Designing a nanobody against a PRC-barrel domain protein

The target is a PRC-barrel domain containing protein from Actinomycetes: MGYRERRVEMIARAAAPYLEPGEQIRTGFMTVTGSGIITVPAETIVVTDRAVLVVGRDGAQRLPRDVRFGKPSGIYHKFELDRTYKVHRQWFKEVVAADEALGASSTDDGPAAGPAAGEH

The starting nanobody, numbered sequentially rather than by an antibody scheme, is: QVQLQESGGGLVQPGGSLRLSCAASGSTISDLVMGWYRQDPGKGRELVALIFTSGSTIYAGSVKGRFTISRDNAKNTVYLEMSSLKPEDTAVYYCNAISNDDDGAFRMFWGQGTQVTVSS

Predicted starting complex, target first:
């Protein structure tokens, strides 16, 4: 009972200083760096409805929301943004969720529930 | 599924104080990231504060030092204590819960909102 909650906490904490008004977190995952015996956390990737945030020690880089991460497999999955990143399989559901949200978002006019009469 | 109900909004003079409450039902909040957002007419909802399962907090810069978020898991309730209120704080305030679905997507749950109006 804490595993999923800890992931949400980590991603929300990383995103909070960099979210724009109205921007909604969709998912996120942590990258690793290192080789062989030692891998250590590197950047936190936050996927929102507007952007991909690459959050590091010294700030965040905002990338277009049209980035696909690719279907992950194995123990580590590599993907390209401004450079090569690597993600451990413990985050693969979030990687898949990110690409799925992109597909749904690109075709969805979205909401019948806008400011209808009686909007709550 | 969690249901959220805000209360405690109202009209207050600049410099005044107000305490918002968010009662949750249908699910416990002990494992959820809870938050407050606010919305001006014609704008998206912006983050005001988050409180994590650990009790640690994050605040938007515009409210830091003036607002305090807290949680009482025994009462299944989250609070926002607001002080030194300014006309710019006028908004509808929404309680929010964030959970991570089994498929890696984050899901946000919202209350109906409570109006805070700061005017002389």
């Amino acid at each position: 009972m804490g595993y999923r909650e800890r992931r949400v906490e980590m991603i929300a904490r990383a995103a909070a200083p960099y979210l724009e008004p109205g921007e909604q977190i969709r998912t996120g995952f942590m990258t690793v760096t290192g080789s062989g015996i030692i891998t250590v956390p590197a950047e936190t990737i936050v996927v929102t409805d507007r952007a991909v945030l690459v959050v590091g020690r010294d700030g965040a880089q905002r990338l277009p929301r049209d980035v696909r991460f690719g279907k992950p497999s194995g123990i580590y999955h590599k993907f390209e943004l401004d450079r090569t990143y690597k993600v451990h399989r413990q985050w693969f559901k979030e990687v898949v969720a990110a690409d799925e949200a992109l597909g749904a978002s690109s075709t969805d006019d979205g909401p019948a529930a806008g400011p209808a009469a009686g909007e709550h | 599924q969690v249901q959220l109900q805000e209360s405690g909004g109202g009209l207050v003079q600049p410099g005044g104080s107000l305490r918002l409450s968010c009662a949750a039902s249908g699910s416990t909040i002990s494992d959820l990231v809870m938050g407050w957002y606010r919305q001006d007419p014609g704008k998206g909802r912006e983050l005001v504060a988050l409180i994590f399962t650990s009790g640690s907090t994050i605040y938007a810069g515009s409210v830091k030092g003036r607002f305090t978020i807290s949680r009482d898991n025994a009462k299944n309730t989250v609070y926002l204590e607001m002080s030194s209120l300014k006309p710019e704080d006028t908004a509808v305030y929404y309680c929010n819960a964030i959970s991570n679905d089994d498929d890696g997507a984050f899901r946000m749950f919202w209350g109906q909102g409570t109006q805070v109006t700061v005017s002389s």

All structures and binding outcomes here are computed predictions, not laboratory measurements.

Round 1 makes two substitutions in the binder's CDR3 loop, Asp101→Thr/Gly104→Ser, and as a result much predicted affinity is lost. Position 101 only grazes the target's Arg4 either way. Ser104 keeps glycine's backbone hydrogen bond to target Thr27 and adds packing against Lys93 and Glu94, but binder residues Asp31, Val33 and Asn100 lose contacts. A side chain at 104 may nudge the loop out of place, though the pair cannot be separated. The starting design remains the parent sequence, the best so far and the basis for the next round.

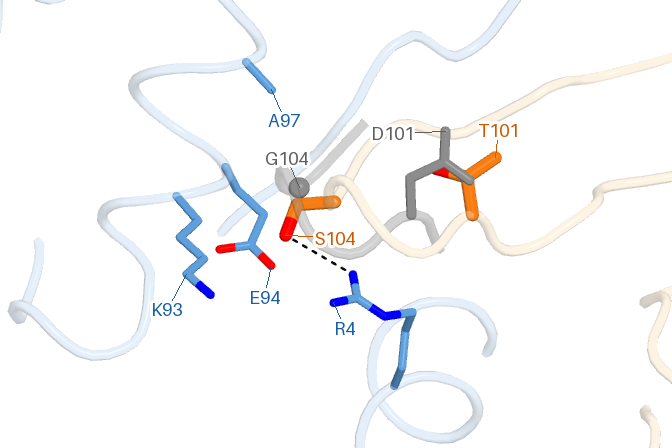
Asp101→Thr/Gly104→Ser near target Arg4, Lys93, Glu94 and Ala97, with old side chains gray, new ones orange and target residues blue. The close-ups each come from a single predicted structure, whose polar contacts are dashed; a bond that most other predictions lack is treated as absent in the text.

Round 2 tries Ser56→Asn/Phe106→Leu. Put simply, the binder is predicted to stick about as tightly as before, and the parent sequence stays. In CDR2, Asn56 gives up serine's hydrogen bond to target Arg13. In CDR3, Leu106 covers less of the target than phenylalanine, but still lies against Ile11 and Ile25 and keeps the backbone hydrogen bond with Arg26. A smaller hydrophobic side chain seems adequate here.

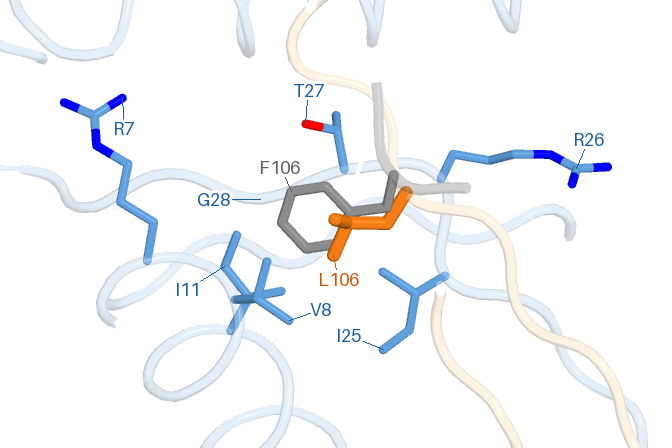
Phe106→Leu among target residues including Val8, Ile11, Ile25 and Arg26.

In round 3 the binder is modified through Phe52→Lys/Asp103→Arg, and its predicted affinity falls. Phe52 in CDR2 rests on Glu9, Ala12 and Arg13 of a target helix. Lysine forms a salt bridge with Glu9 but leaves Ala12 and Arg13, and the binder shifts on the target. Position 103 remains at the fringe. The new charge pair may be poor compensation for the ring's broad packing.

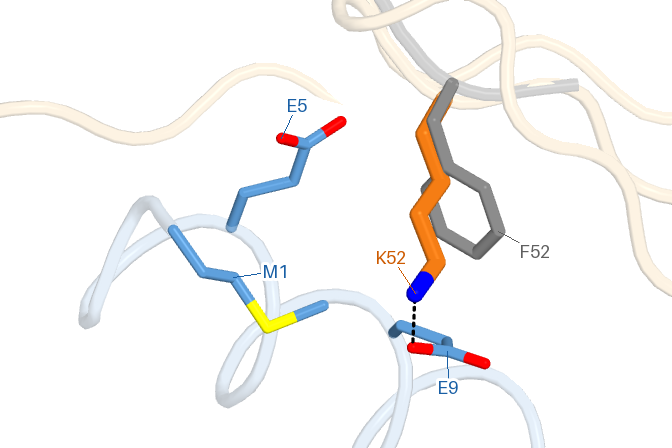
Phe52→Lys near target Met1, Glu5 and Glu9, with the old binder laid onto the new pose.

Round 4 brings Val33→Lys in CDR1, and the effect is strongly unfavorable for predicted binding. Valine sits against target Glu9, so a positive charge might look attractive, yet the variant cannot be placed on the target with any confidence. There are no reliable new contacts to read, but lysine may simply be too long for the space.

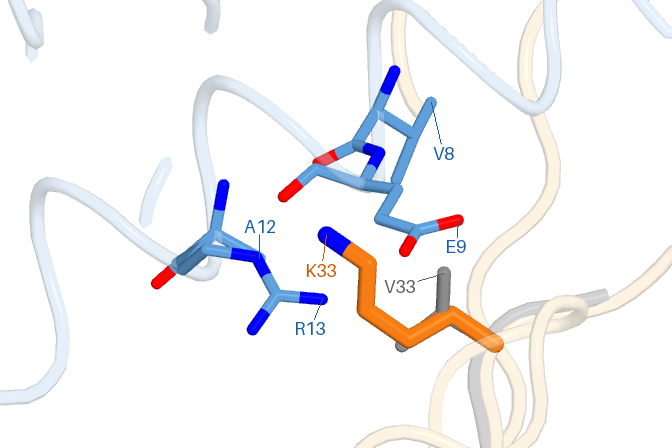
Val33→Lys laid onto the earlier pose, beside target Val8, Glu9, Ala12 and Arg13.

As a result of Phe106→Asn in round 5, predicted affinity is lost. The backbone hydrogen bond with target Arg26 survives, but packing that spanned Val8, Ile11, Ile25, Arg26 and Thr27 shrinks to Ile25. Asparagine is close in size to the leucine tolerated earlier, which suggests that its polarity is what suits this greasy patch poorly.

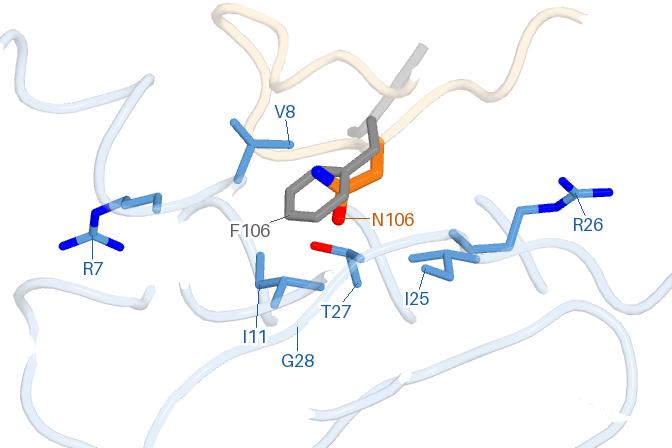
Phe106→Asn with target Val8, Ile11, Ile25, Arg26 and their neighbors.

Round 6 tests Asp31→His in CDR1, which, put simply, leaves the modelled binder sticking about as well as before. Histidine replaces a close approach of like charges with a hydrogen bond to target Glu5. That looks helpful locally, but binder Asn100 loses its backbone hydrogen bond to target Arg4, and the changes may offset each other. The substitution is not kept.

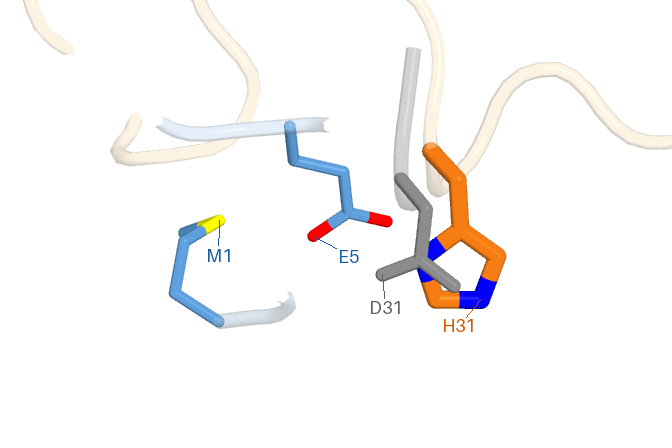
Asp31→His beside target Met1 and Glu5.

Round 7 modifies CDR3 through Ala105→Leu/Met108→Tyr, and predicted affinity rises. Where alanine hardly reaches the target, Leu105 settles against Arg26, Thr27 and Ala97. Tyr108 keeps methionine's contact with target Gln24 and adds a hydrogen bond to the backbone of Ile25. Both plausibly extend the interface around binder Phe106, so neither gets sole credit. The pair joins the parent sequence.

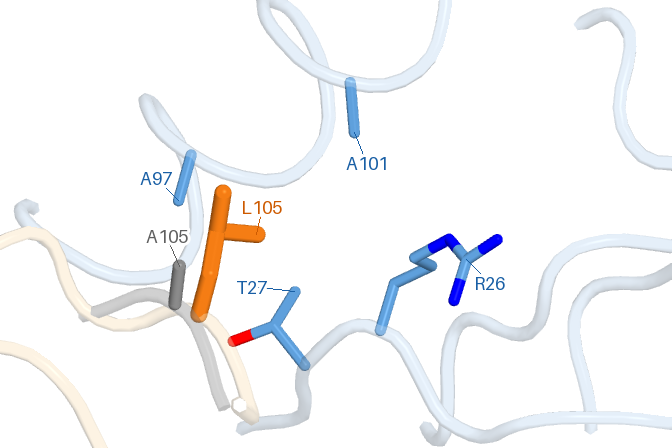
Ala105→Leu with target Arg26, Thr27, Ala97 and Ala101.

For round 8 the entry is Asn100→Val/Tyr108→Leu, and its effect is unfavorable for predicted binding. In CDR3, Val100 still touches target Val8 but trades packing on Arg4 for a backbone hydrogen bond. Leu108 stays against target Gln24 without tyrosine's bond to Ile25. Reduced reach at 100 or the missing ring at 108 could each be responsible.

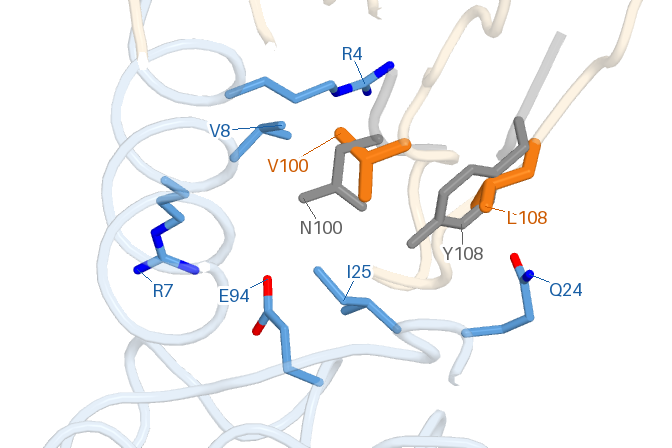
Asn100→Val/Tyr108→Leu with target residues including Arg4, Val8, Gln24 and Ile25.

Round 9 introduces Phe52→His/Asp103→Tyr, and as a result a great deal of computed affinity is lost. His52 hydrogen bonds to the backbone of target Glu5 and Arg6 and still meets Glu9, but abandons Ala12 and Arg13. Tyr103 is as peripheral as the aspartate it replaces. As in round 3, suspicion falls on a polar residue displacing Phe52, although position 103 changes both times too.

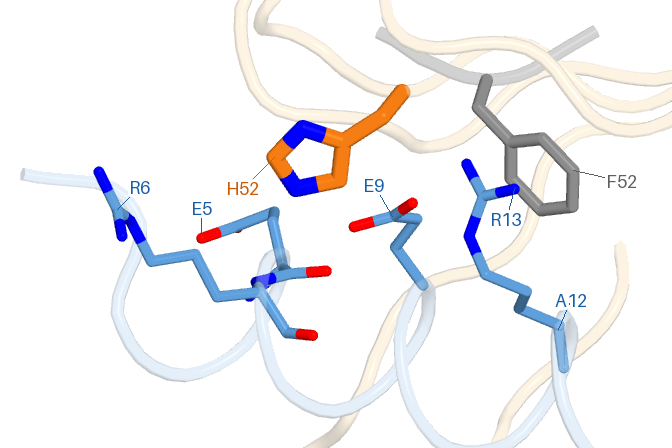
Phe52→His along target Glu5, Arg6, Glu9, Ala12 and Arg13.

Round 10 is Ser56→Tyr. Put simply, it makes the binder stick less tightly in the prediction. Serine's hydrogen bond to target Arg13 gives way to ring packing on the same residue. Asparagine also dropped that bond in round 2 without an evident net cost, so tyrosine's bulk is the likelier problem.

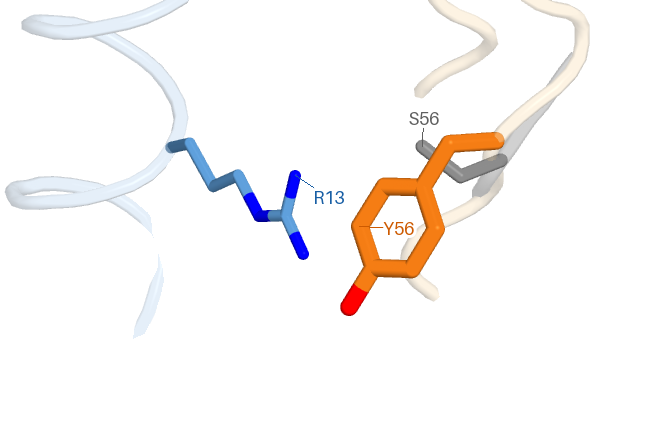
Ser56→Tyr next to target Arg13.

It is through Ile58→Leu/Asn100→Leu that round 11 alters the binder, and its predicted affinity rises. Leu58 in CDR2 touches target Arg13 and Ala16 just as isoleucine does. Leu100 lies against target Arg4 and Arg7, leaving Val8, and makes a backbone hydrogen bond to Arg4. Arginine's long hydrocarbon stem can suit a leucine, which may explain some of the gain, and binder Ser54 also picks up a hydrogen bond to target Glu9. Both substitutions enter the parent sequence, their separate shares unknown.

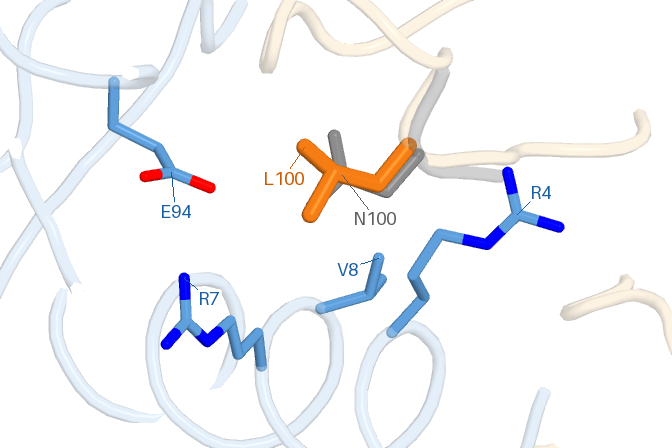
Asn100→Leu with target Arg4, Arg7, Val8 and Glu94.

Round 12 brings Phe52→Arg/Leu100→Tyr, with a strongly unfavorable effect on predicted binding. Arg52 forms a salt bridge with target Glu9 but loses the ring's packing on Val8 and Ala12. Tyr100 hydrogen bonds to target Arg4 and moves from Arg7 to Val8. The binder repositions, and its framework residues Arg45 and Glu46 lose their contacts with target Gly22 and Pro21. Either substitution could drive the shift.

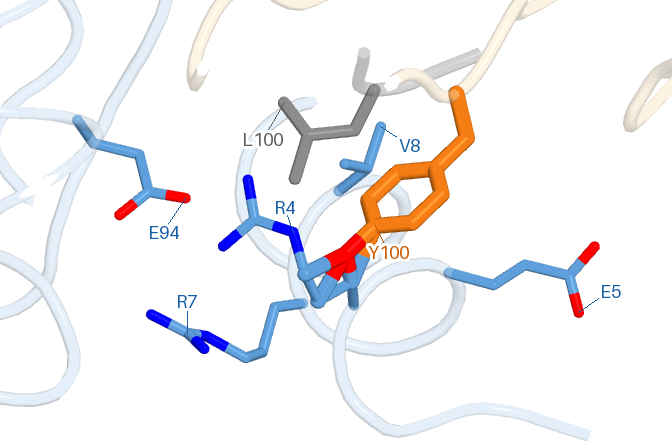
Leu100→Tyr with target Arg4, Glu5, Arg7, Val8 and Glu94.

As a result of Asp31→Thr in round 13, predicted affinity is neither gained nor lost to any clear degree. Both side chains merely brush target Glu5. Together with the histidine result, this suggests that the charge at 31 matters little, and the parent sequence keeps aspartate.

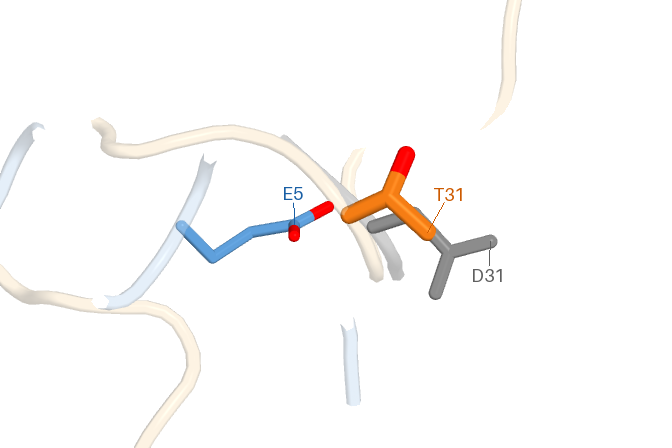
Asp31→Thr beside target Glu5.

Round 14 tries Val33→Ala, and put simply, the binder is expected to stick more tightly. Valine presses on target Val8 in the parent sequence, whereas alanine scarcely reaches it, so the contacts alone do not explain the gain. One reading, which also fits the lysine result, is that space is tight and a small residue lets the target helix sit more comfortably. Ala33 is carried forward.

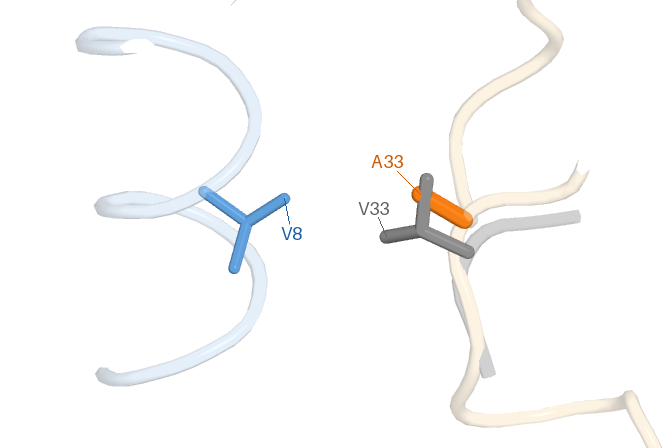
Val33→Ala beside target Val8.

In round 15 the binder is modified through Asp103→Asn/Tyr108→Phe, and its predicted affinity holds about steady. Position 103 still only skims target Lys93 and Ala97. Phe108 lacks the hydroxyl needed to bond to the backbone of target Ile25, and it rests on Ile25 instead of Gln24. The ring may therefore matter more than the hydrogen bond. The parent sequence is unchanged.

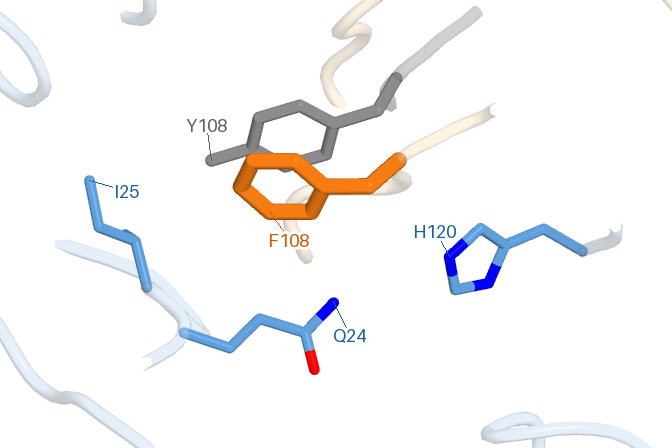
Tyr108→Phe with target Gln24, Ile25 and His120.

The entry for round 16 is Phe106→Asp/Tyr108→Phe, and the effect is strongly unfavorable for modelled binding. Asp106 keeps the backbone bond with target Arg26 and finds a salt bridge with Arg7, but the packing on Val8, Ile11 and Ile25 disappears and the binder shifts. Phe108 behaves as in the previous round, where it was tolerated, so the likely cause is placing a charge at the hydrophobic patch.

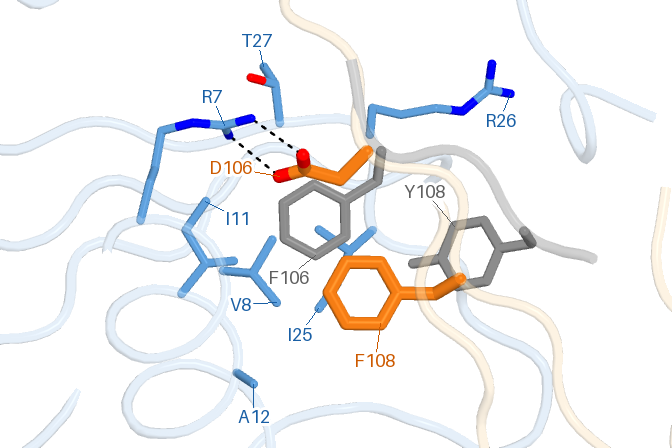
Phe106→Asp/Tyr108→Phe with target residues including Arg7, Val8, Ile11, Ile25 and Arg26.

Round 17 makes Asp102→Ser/Asp103→Glu in CDR3, and as a result predicted affinity is essentially neither gained nor lost. Ser102 gives up the salt bridge with target Arg4 but retains the backbone hydrogen bond to Lys93, while Glu103 stays at the margin. The salt bridge appears dispensable, perhaps because water competes for these charges. Neither substitution is kept.

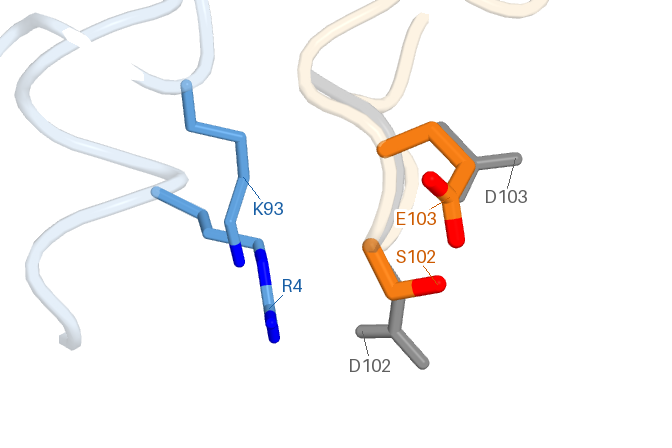
Asp102→Ser/Asp103→Glu near target Arg4 and Lys93.

The best design is the one from round 14, carrying Val33→Ala/Ile58→Leu/Asn100→Leu/Ala105→Leu/Met108→Tyr. It is predicted to bind far better than the starting nanobody, with a confidently modelled interface.

Its sequence is: QVQLQESGGGLVQPGGSLRLSCAASGSTISDLAMGWYRQDPGKGRELVALIFTSGSTLYAGSVKGRFTISRDNAKNTVYLEMSSLKPEDTAVYYCNAISLDDDGLFRYFWGQGTQVTVSS

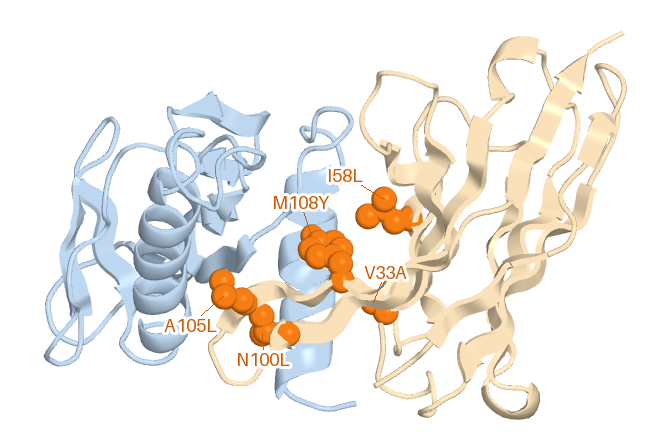
The whole final complex, with the target pale blue, the binder pale orange and the side chains that differ from the start as orange spheres.

Against this target, the predictions favor hydrophobic packing from CDR2 and CDR3, supported by backbone hydrogen bonds from binder positions 45, 104 and 106 to target Gly22, Thr27 and Arg26, respectively. Binder position 106 needs a sizeable nonpolar side chain, phenylalanine or apparently leucine, on target Ile11 and Ile25. The best designs also keep Phe52 against the target helix at Glu9, Ala12 and Arg13. Around these anchors, the favored binder has leucines at 58, 100 and 105 and an aromatic ring at 108, though that evidence comes from paired substitutions. Small residues do well elsewhere in the binder: alanine at 33, serine at 56 and probably glycine at 104.

The predictions argue against polar or charged side chains at binder position 106, and probably at 52, and against bulk at 33 or 56. The substitutions tried at 31 and 102, and conservative ones at 103, make little difference. Although the target's helix is rich in charged residues, every variant that trades an anchoring phenylalanine for a salt bridge is predicted to bind worse, so covering its nonpolar surface appears to count for more than matching its charges.